The target was a PqqD family protein from a Nitrospinota bacterium: MNELMKFFIKNPNIVSRKIAGEVILVPIRKNVGDLESIYTLNEVAARIWELIDGKRKIGEIEKVITDEFDITSEKAERDIEDLLRQLVKIGAITKG

The starting design was a 75-residue minibinder: QEKRTFKTLRELLAEMANNPEDPMEFLEKNGVKVQFINAGGPSEEDIERQKKKFKEAMKELAKEFKEELKEEEEQ

The predicted pose of the binder on its target:
């Protein structure tokens, strides 16, 4: 009954492209002239984004991140929570 | 305010493929912000490297959108 059991689903109207381990996110259904943004995710954020598949829970993502990067479980948990909050805010993911 | 603008971000990015201008400057001119969403504690040097990769990615994506729009026009 905690954050570790939640999962998220990517918004199909966001185009993503991976270049050299980083990701850009482009909202394809929004008009230019509204307050539009394009987002760039560094290597760690890009990897978290890749692990969002509608099935993996937050705890499973955290394990992969701490296995692949030199960051503590505590920092990984905070960074994942912050990233997911930002991705929900911009409409890139929704809670499953 | 009467100047013709692109309808969608996709159309704007397709036009970038025709323009040798720096992608960051092109986006800024057209009112599109580039926002950084990072994890793992990036440094200022990491941000400069990230900007370089972003520019490369945008040029590739712009080319893809240009080809997609060209195919739609040929229908």
């Amino acid at each position: 009954m905690n954050e570790l059991m939640k999962f998220f689903i990517k918004n199909p109207n966001i185009v993503s492209r991976k270049i050299a381990g980083e990701v850009i996110l482009v909202p394809i259904r929004k008009n230019v002239g509204d307050l539009e943004s394009i987002y760039t995710l560094n290597e760690v954020a890009a990897r978290i984004w890749e692990l969002i598949d509608g099935k993996r829970k937050i705890g499973e993502i955290e394990k992969v991140i701490t296995d692949e990067f030199d960051i503590t479980s505590e920092k990984a948990e905070r960074d994942i929570e912050d990233l997911l909050r930002q991705l929900v805010k911009i409409g890139a993911i929704t809670k499953g | 305010q009467e100047k013709r603008t692109f309808k969608t971000l996709r159309e704007l990015l397709a036009e970038m493929a025709n323009n040798p201008e720096d992608p960051m400057e092109f986006l800024e001119k057209n009112g599109v912000k580039v926002q950084f969403i990072n994890a793992g504690g990036p440094s200022e040097e990491d941000i400069e490297r990230q900007k370089k990769k972003f520019k490369e990615a945008m040029k590739e994506l712009a080319k893809e959108f240009k080809e997609e729009l060209k195919e739609e026009e040929e229908q």

The site centred on the target's strand from S37 to L41, which paired with the binder's strand around K33 to I37. On one side, the binder's third helix lay across the target's I19, I24, V26 and I38. On the other, a binder loop reached N42, V44, A45 and D79. All structures and outcomes here were computed, and no affinity was measured.

The first variant, A to G at position 39 with M to Q at position 58, was predicted to impair binding. A39, in the binder's loop, had rested against the target's V44 and A45 and hydrogen bonded to N42, while glycine only grazed nearby residues. In the third helix, polar Q58 gave up methionine's contact with the target's I38. Either loss of nonpolar packing could have been responsible.

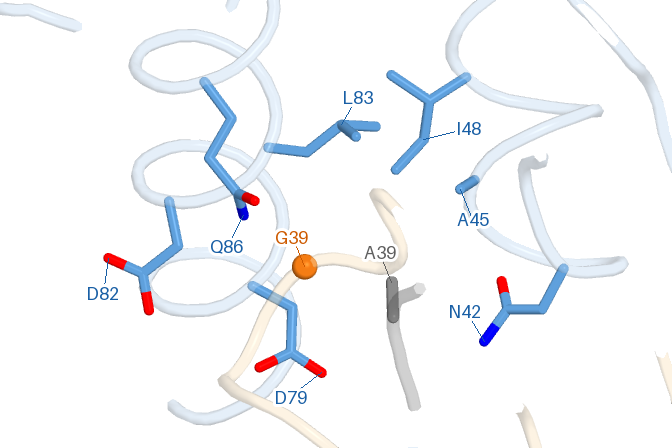
A to G at position 39 near the target's N42, A45 and D79, with the old side chain gray, the new one orange and target residues blue. Throughout, dashed lines are the polar contacts of just the one model drawn; only those that persist from model to model count as bonds in the text.

F to A at position 6, together with I to K at position 37, looked like a wash in the prediction. F6, in a loop, had hardly met the target, and alanine touched its N31. On the binder's strand, K37 kept isoleucine's contacts with the target's Y39, L41 and Q86 and added a hydrogen bond to Q86. Lysine's long carbon chain probably stood in for isoleucine.

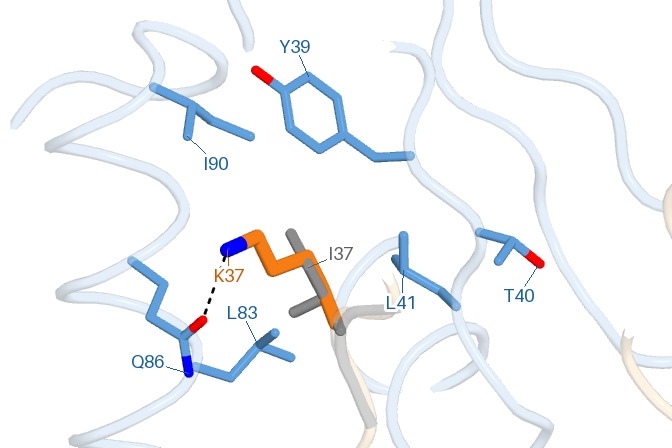
I to K at position 37, with the target's Y39, L41 and Q86.

For L to E at position 9 and Q to S at position 50, the takeaway was that predicted binding deteriorated. Position 9, in the first helix, moved from the target's V26 and P27 to I28 and L35, setting a charge against nonpolar side chains. Q50, in the third helix, had hydrogen bonded to both the backbone and side chain of the target's T40. Serine, probably too short to reach T40, bonded to E22 instead.

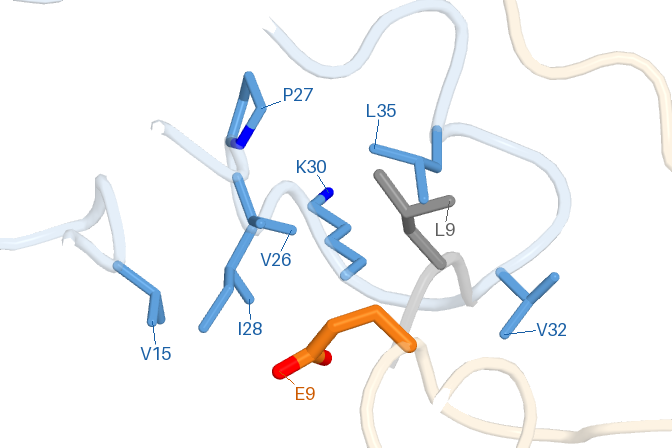
L to E at position 9, with the target's V26, P27, I28 and L35.

With T to E at position 8 and K to P at position 33, modelled binding trailed that of the best design so far, still the starting sequence. Loop position 8 had little contact to lose. On the strand, P33 kept the backbone hydrogen bond to the target's I38 but lost the one to E36. Proline has no amide hydrogen to donate, so it plausibly frayed the pairing.

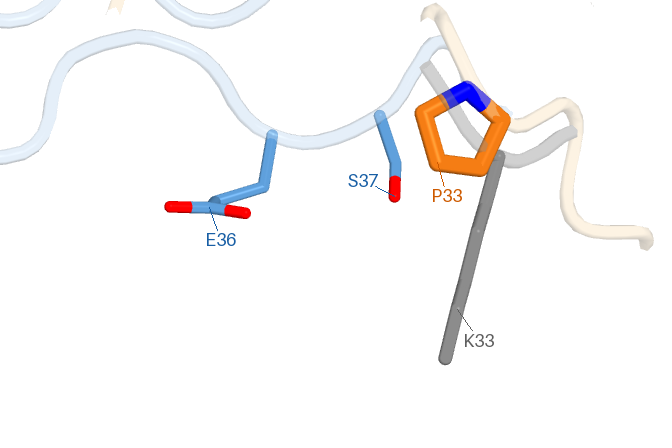
K to P at position 33, beside the target's E36 and S37.

L to R at position 9 and E to L at position 60 yielded a binder predicted to be tighter. R9 left the target's V26 and P27 to lie against I28 and form a salt bridge with E36. In the third helix, L60 settled onto the target's I19, which glutamate had only brushed. The binder's R49 also paired with the target's E22. Both charge pairing and nonpolar contact may have helped, and both mutations were carried forward.

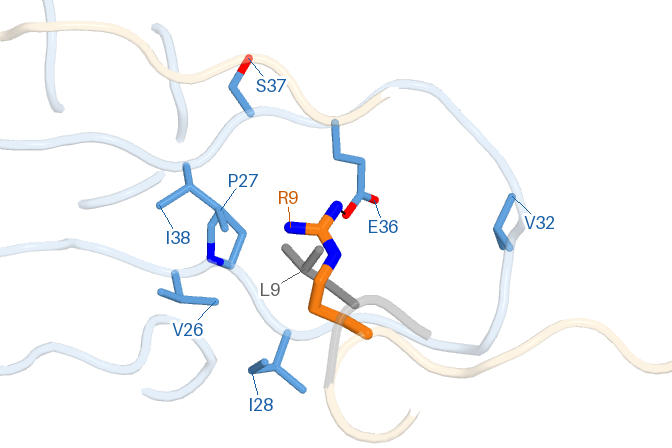
L to R at position 9, with the target's V26, P27, I28 and E36.

The variant with K to L at position 33 and M to A at position 58 was expected to impair binding severely. L33 preserved the strand's backbone hydrogen bonds, though it no longer touched the target's S37. A58 lost methionine's contacts with the target's I24 and I38, which suggested that alanine left a gap over this hydrophobic patch.

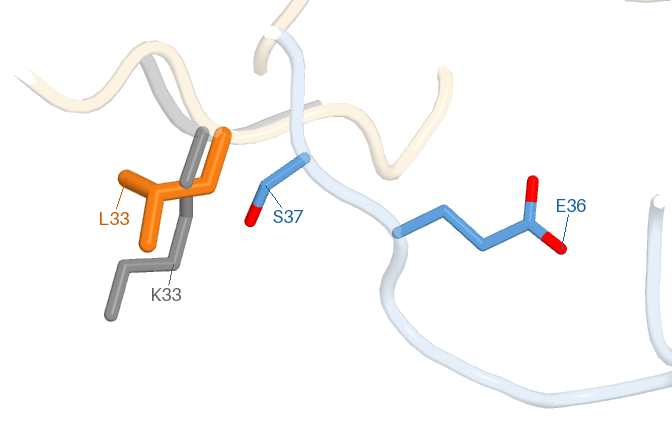
K to L at position 33, beside the target's E36 and S37.

G to E at position 41 with F to Y at position 65 appeared to make no real difference to computed binding. E41, in the loop, gained a salt bridge with the target's K75, while the one between the binder's R49 and the target's E22 disappeared. Y65, in the third helix, only skimmed the target's V15 and I28. Exposed salt bridges often contribute little, because water competes for both charges.

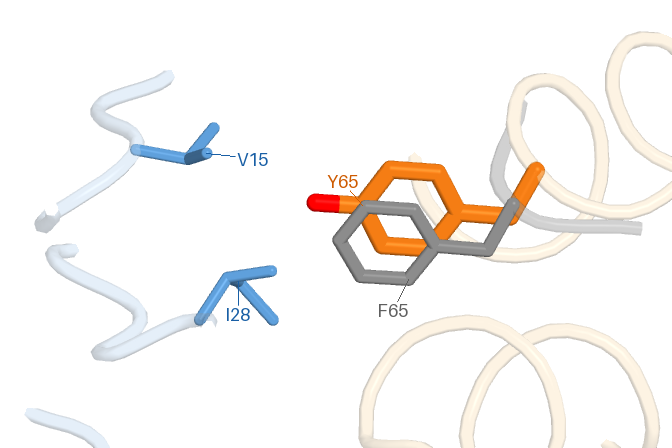
F to Y at position 65, near the target's V15 and I28.

The takeaway for R to W at position 9 and I to V at position 37 was a drop in predicted binding. Tryptophan spread over the target's V26, P27, I28, L35, S37 and I38 but gave up the E36 salt bridge. V37 kept the strand pairing and the contacts with the target's Y39 and L41. The binder's loop lost its hold on the target's D79, so the broader contact at position 9 may have come at the expense of fit elsewhere.

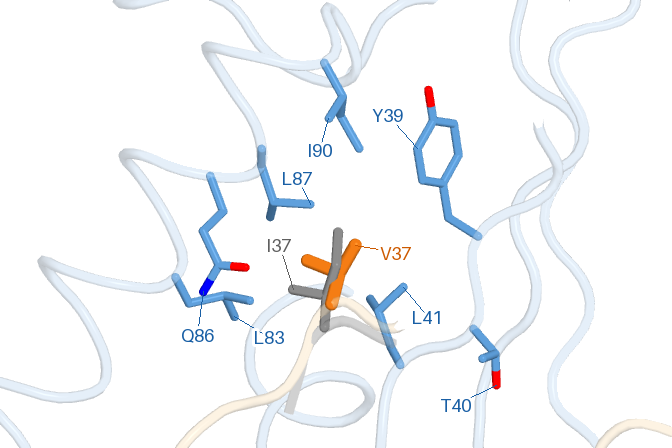
I to V at position 37, with the target's Y39, L41 and Q86.

With M to Q at position 58 and L to R at position 61, modelled binding fell far behind that of the best design so far. Q58 lost the target's I38 and scarcely reached I24. L61, in the same helix, had covered the target's V15 and V26, whereas arginine lay close to the target's R17. Lost hydrophobic packing and repulsion between like charges were both likely costs.

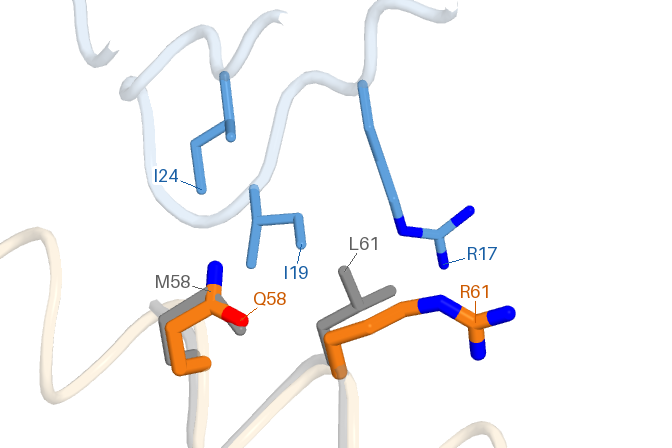
L to R at position 61 and M to Q at position 58, with the old binder laid onto the new pose and the target's R17, I19 and I24 drawn.

R to L at position 9 with M to A at position 58 gave a binder predicted to be looser. The restored leucine returned to the target's V26 and P27 but could not form a salt bridge with E36. A58 again made no lasting contact, and the binder's L27 came away from the target's I38, consistent with a poorly filled hydrophobic patch.

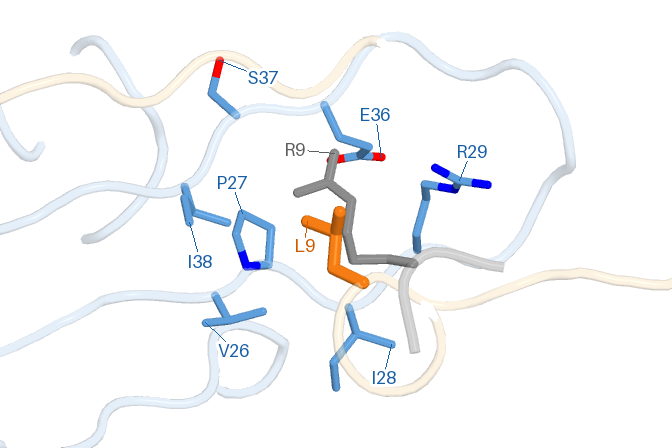
R to L at position 9, with the target's V26, P27, I28 and E36.

A to L at position 39, paired with E to D at position 64, was predicted to weaken binding. L39 retained alanine's contacts and also reached the target's L83. D64, in the third helix, kept the salt bridge with the target's R17 despite being shorter. The contacts did not explain this result.

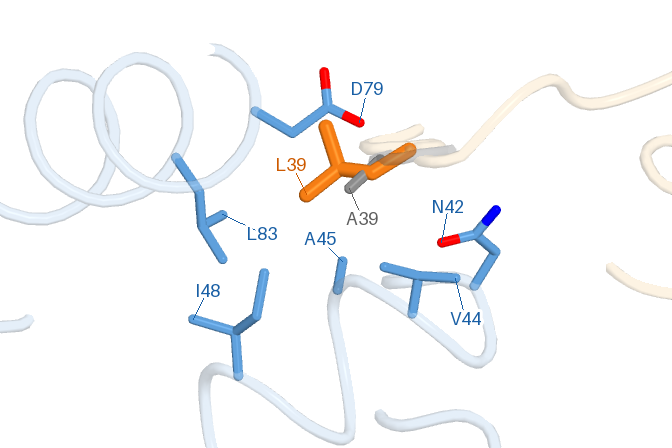
A to L at position 39, with the target's V44, A45, D79 and L83.

R to E at position 10 with M to H at position 58 looked like a large step backward in the model. R10, in the first helix, had only grazed the target's I28, and glutamate made no stable contact. H58 lost the target's I24 and I38, and the binder's L13 and L27 also left I38. A rigid, polar ring seemed a poor substitute for flexible methionine, though the charge reversal could also have mattered.

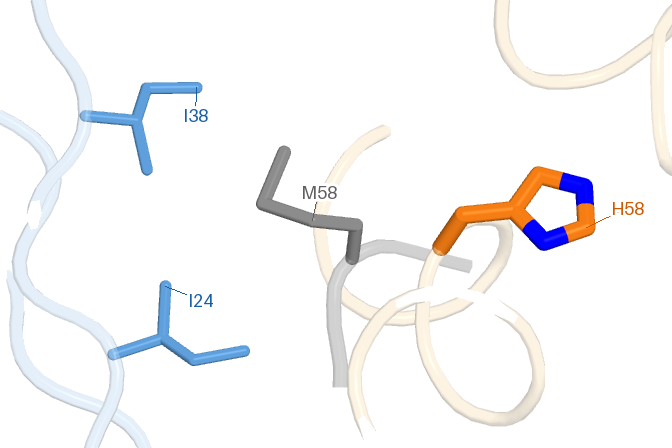
M to H at position 58, near the target's I24 and I38.

For N to M at position 38 and M to Q at position 58, the takeaway was that computed binding deteriorated sharply. In the binder's loop, M38 still touched the target's N42 but lacked the amide that had hydrogen bonded to its backbone. Q58 once more failed to hold the target's I24 and I38. A polar anchor and a nonpolar one went together, so their effects could not be separated.

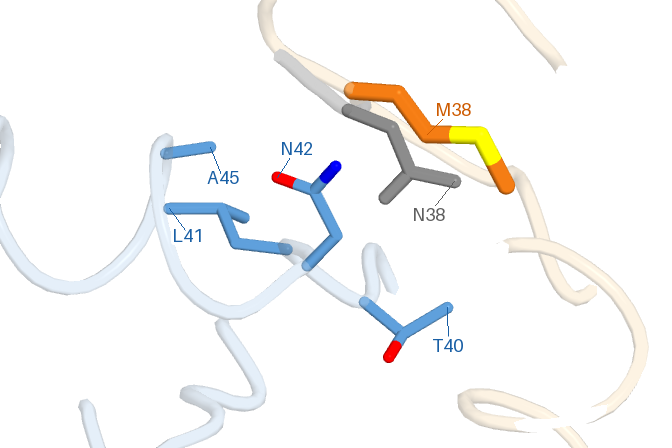
N to M at position 38, with the target's T40, L41 and N42.

With L to I at position 13 and K to R at position 53, predicted binding surpassed that of the best design so far. I13, in the first helix, touched the target's I38 more lightly than leucine had. R53, in the third helix, stayed against the target's A20 and E22 but lost lysine's hydrogen bond to the A20 backbone. The binder's R9 gained contact with the target's V26, perhaps through subtle repacking, but the contacts offered no clear explanation. Both mutations were carried forward.

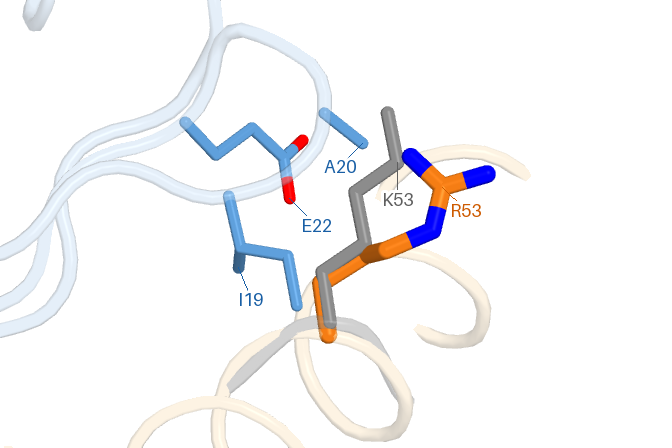
K to R at position 53, with the target's I19, A20 and E22.

F to Y at position 36 and A to Y at position 39 yielded predicted binding equivalent to that of the best design so far. Y36, on the strand, rested on the target's T40 as phenylalanine had. Y39 extended to the target's I48, I71 and I80, but the binder's G40 lost its hydrogen bond to D79 and F54 left T40. The gains and losses may have cancelled.

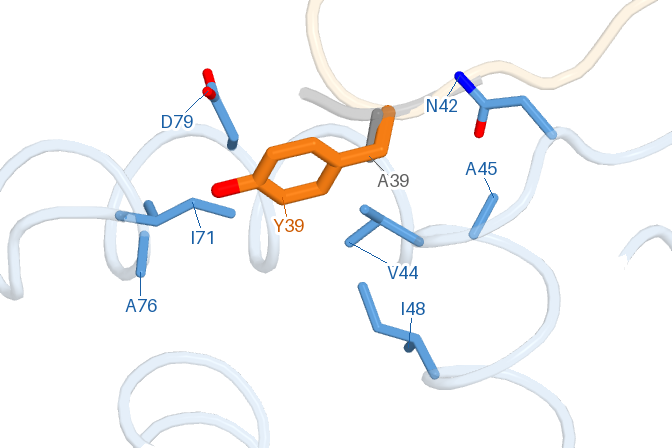
A to Y at position 39, with the target's V44, A45, I48, I71 and D79.

R to K at position 10 with R to I at position 49 was expected to impair binding greatly. The arginines had only brushed the target's I28 and E22, respectively, and neither replacement made a lasting contact. However, the binder's Q50, next to position 49 in the third helix, lost its hydrogen bonds to the target's T40 and its contact with E22. The damage may therefore have been indirect.

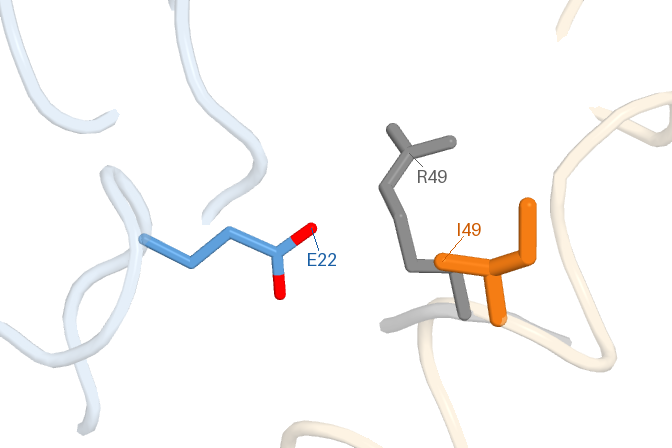
R to I at position 49, near the target's E22.

The best design overall carried L to R at position 9, L to I at position 13, K to R at position 53 and E to L at position 60: QEKRTFKTRRELIAEMANNPEDPMEFLEKNGVKVQFINAGGPSEEDIERQKKRFKEAMKLLAKEFKEELKEEEEQ

It was predicted to bind far better than the starting design, with a confidently modelled interface. In this model, R9 lay against the target's V26 and hydrogen bonded to the S37 backbone. Its salt bridge with E36 and the contact between L60 and the target's I19 were no longer evident, so neither was a secure explanation for the gain.

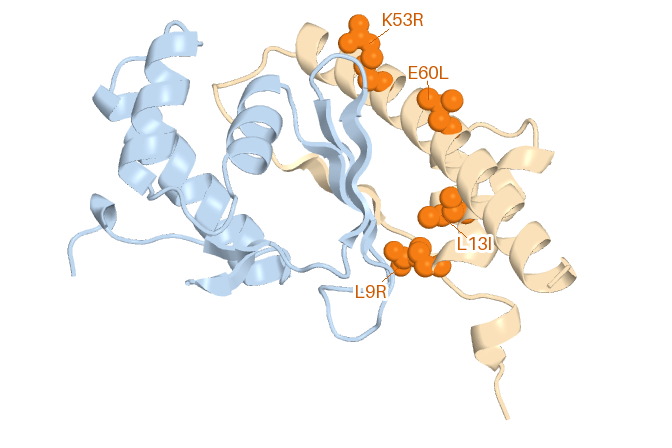
The whole final complex, with the target pale blue, the binder pale orange and the side chains that differ from the start as orange spheres.

For this target, the predictions favored a binder strand that paired through positions 33, 35 and 37 with the target's E36, I38 and T40, with no proline to interrupt it. Beside that strand, they favored nonpolar side chains at binder positions 27, 54, 57, 58 and 61, covering the target's I19, I24, V26 and I38. Methionine at position 58 stood out, since every variant with glutamine, alanine or histidine there fared worse, although each also carried another mutation.

The favored polar anchors were the binder's Q50 on the target's T40, N38 on the N42 backbone and E64 opposite R17. Arginine was preferred at position 9 and was present at 10, 49 and 53 in the best design. Alanine sufficed at position 39, where larger side chains added contacts without a predicted gain. The results argued against putting a positive charge beside the target's R17, shortening Q50, or uncovering the target's I24 and I38.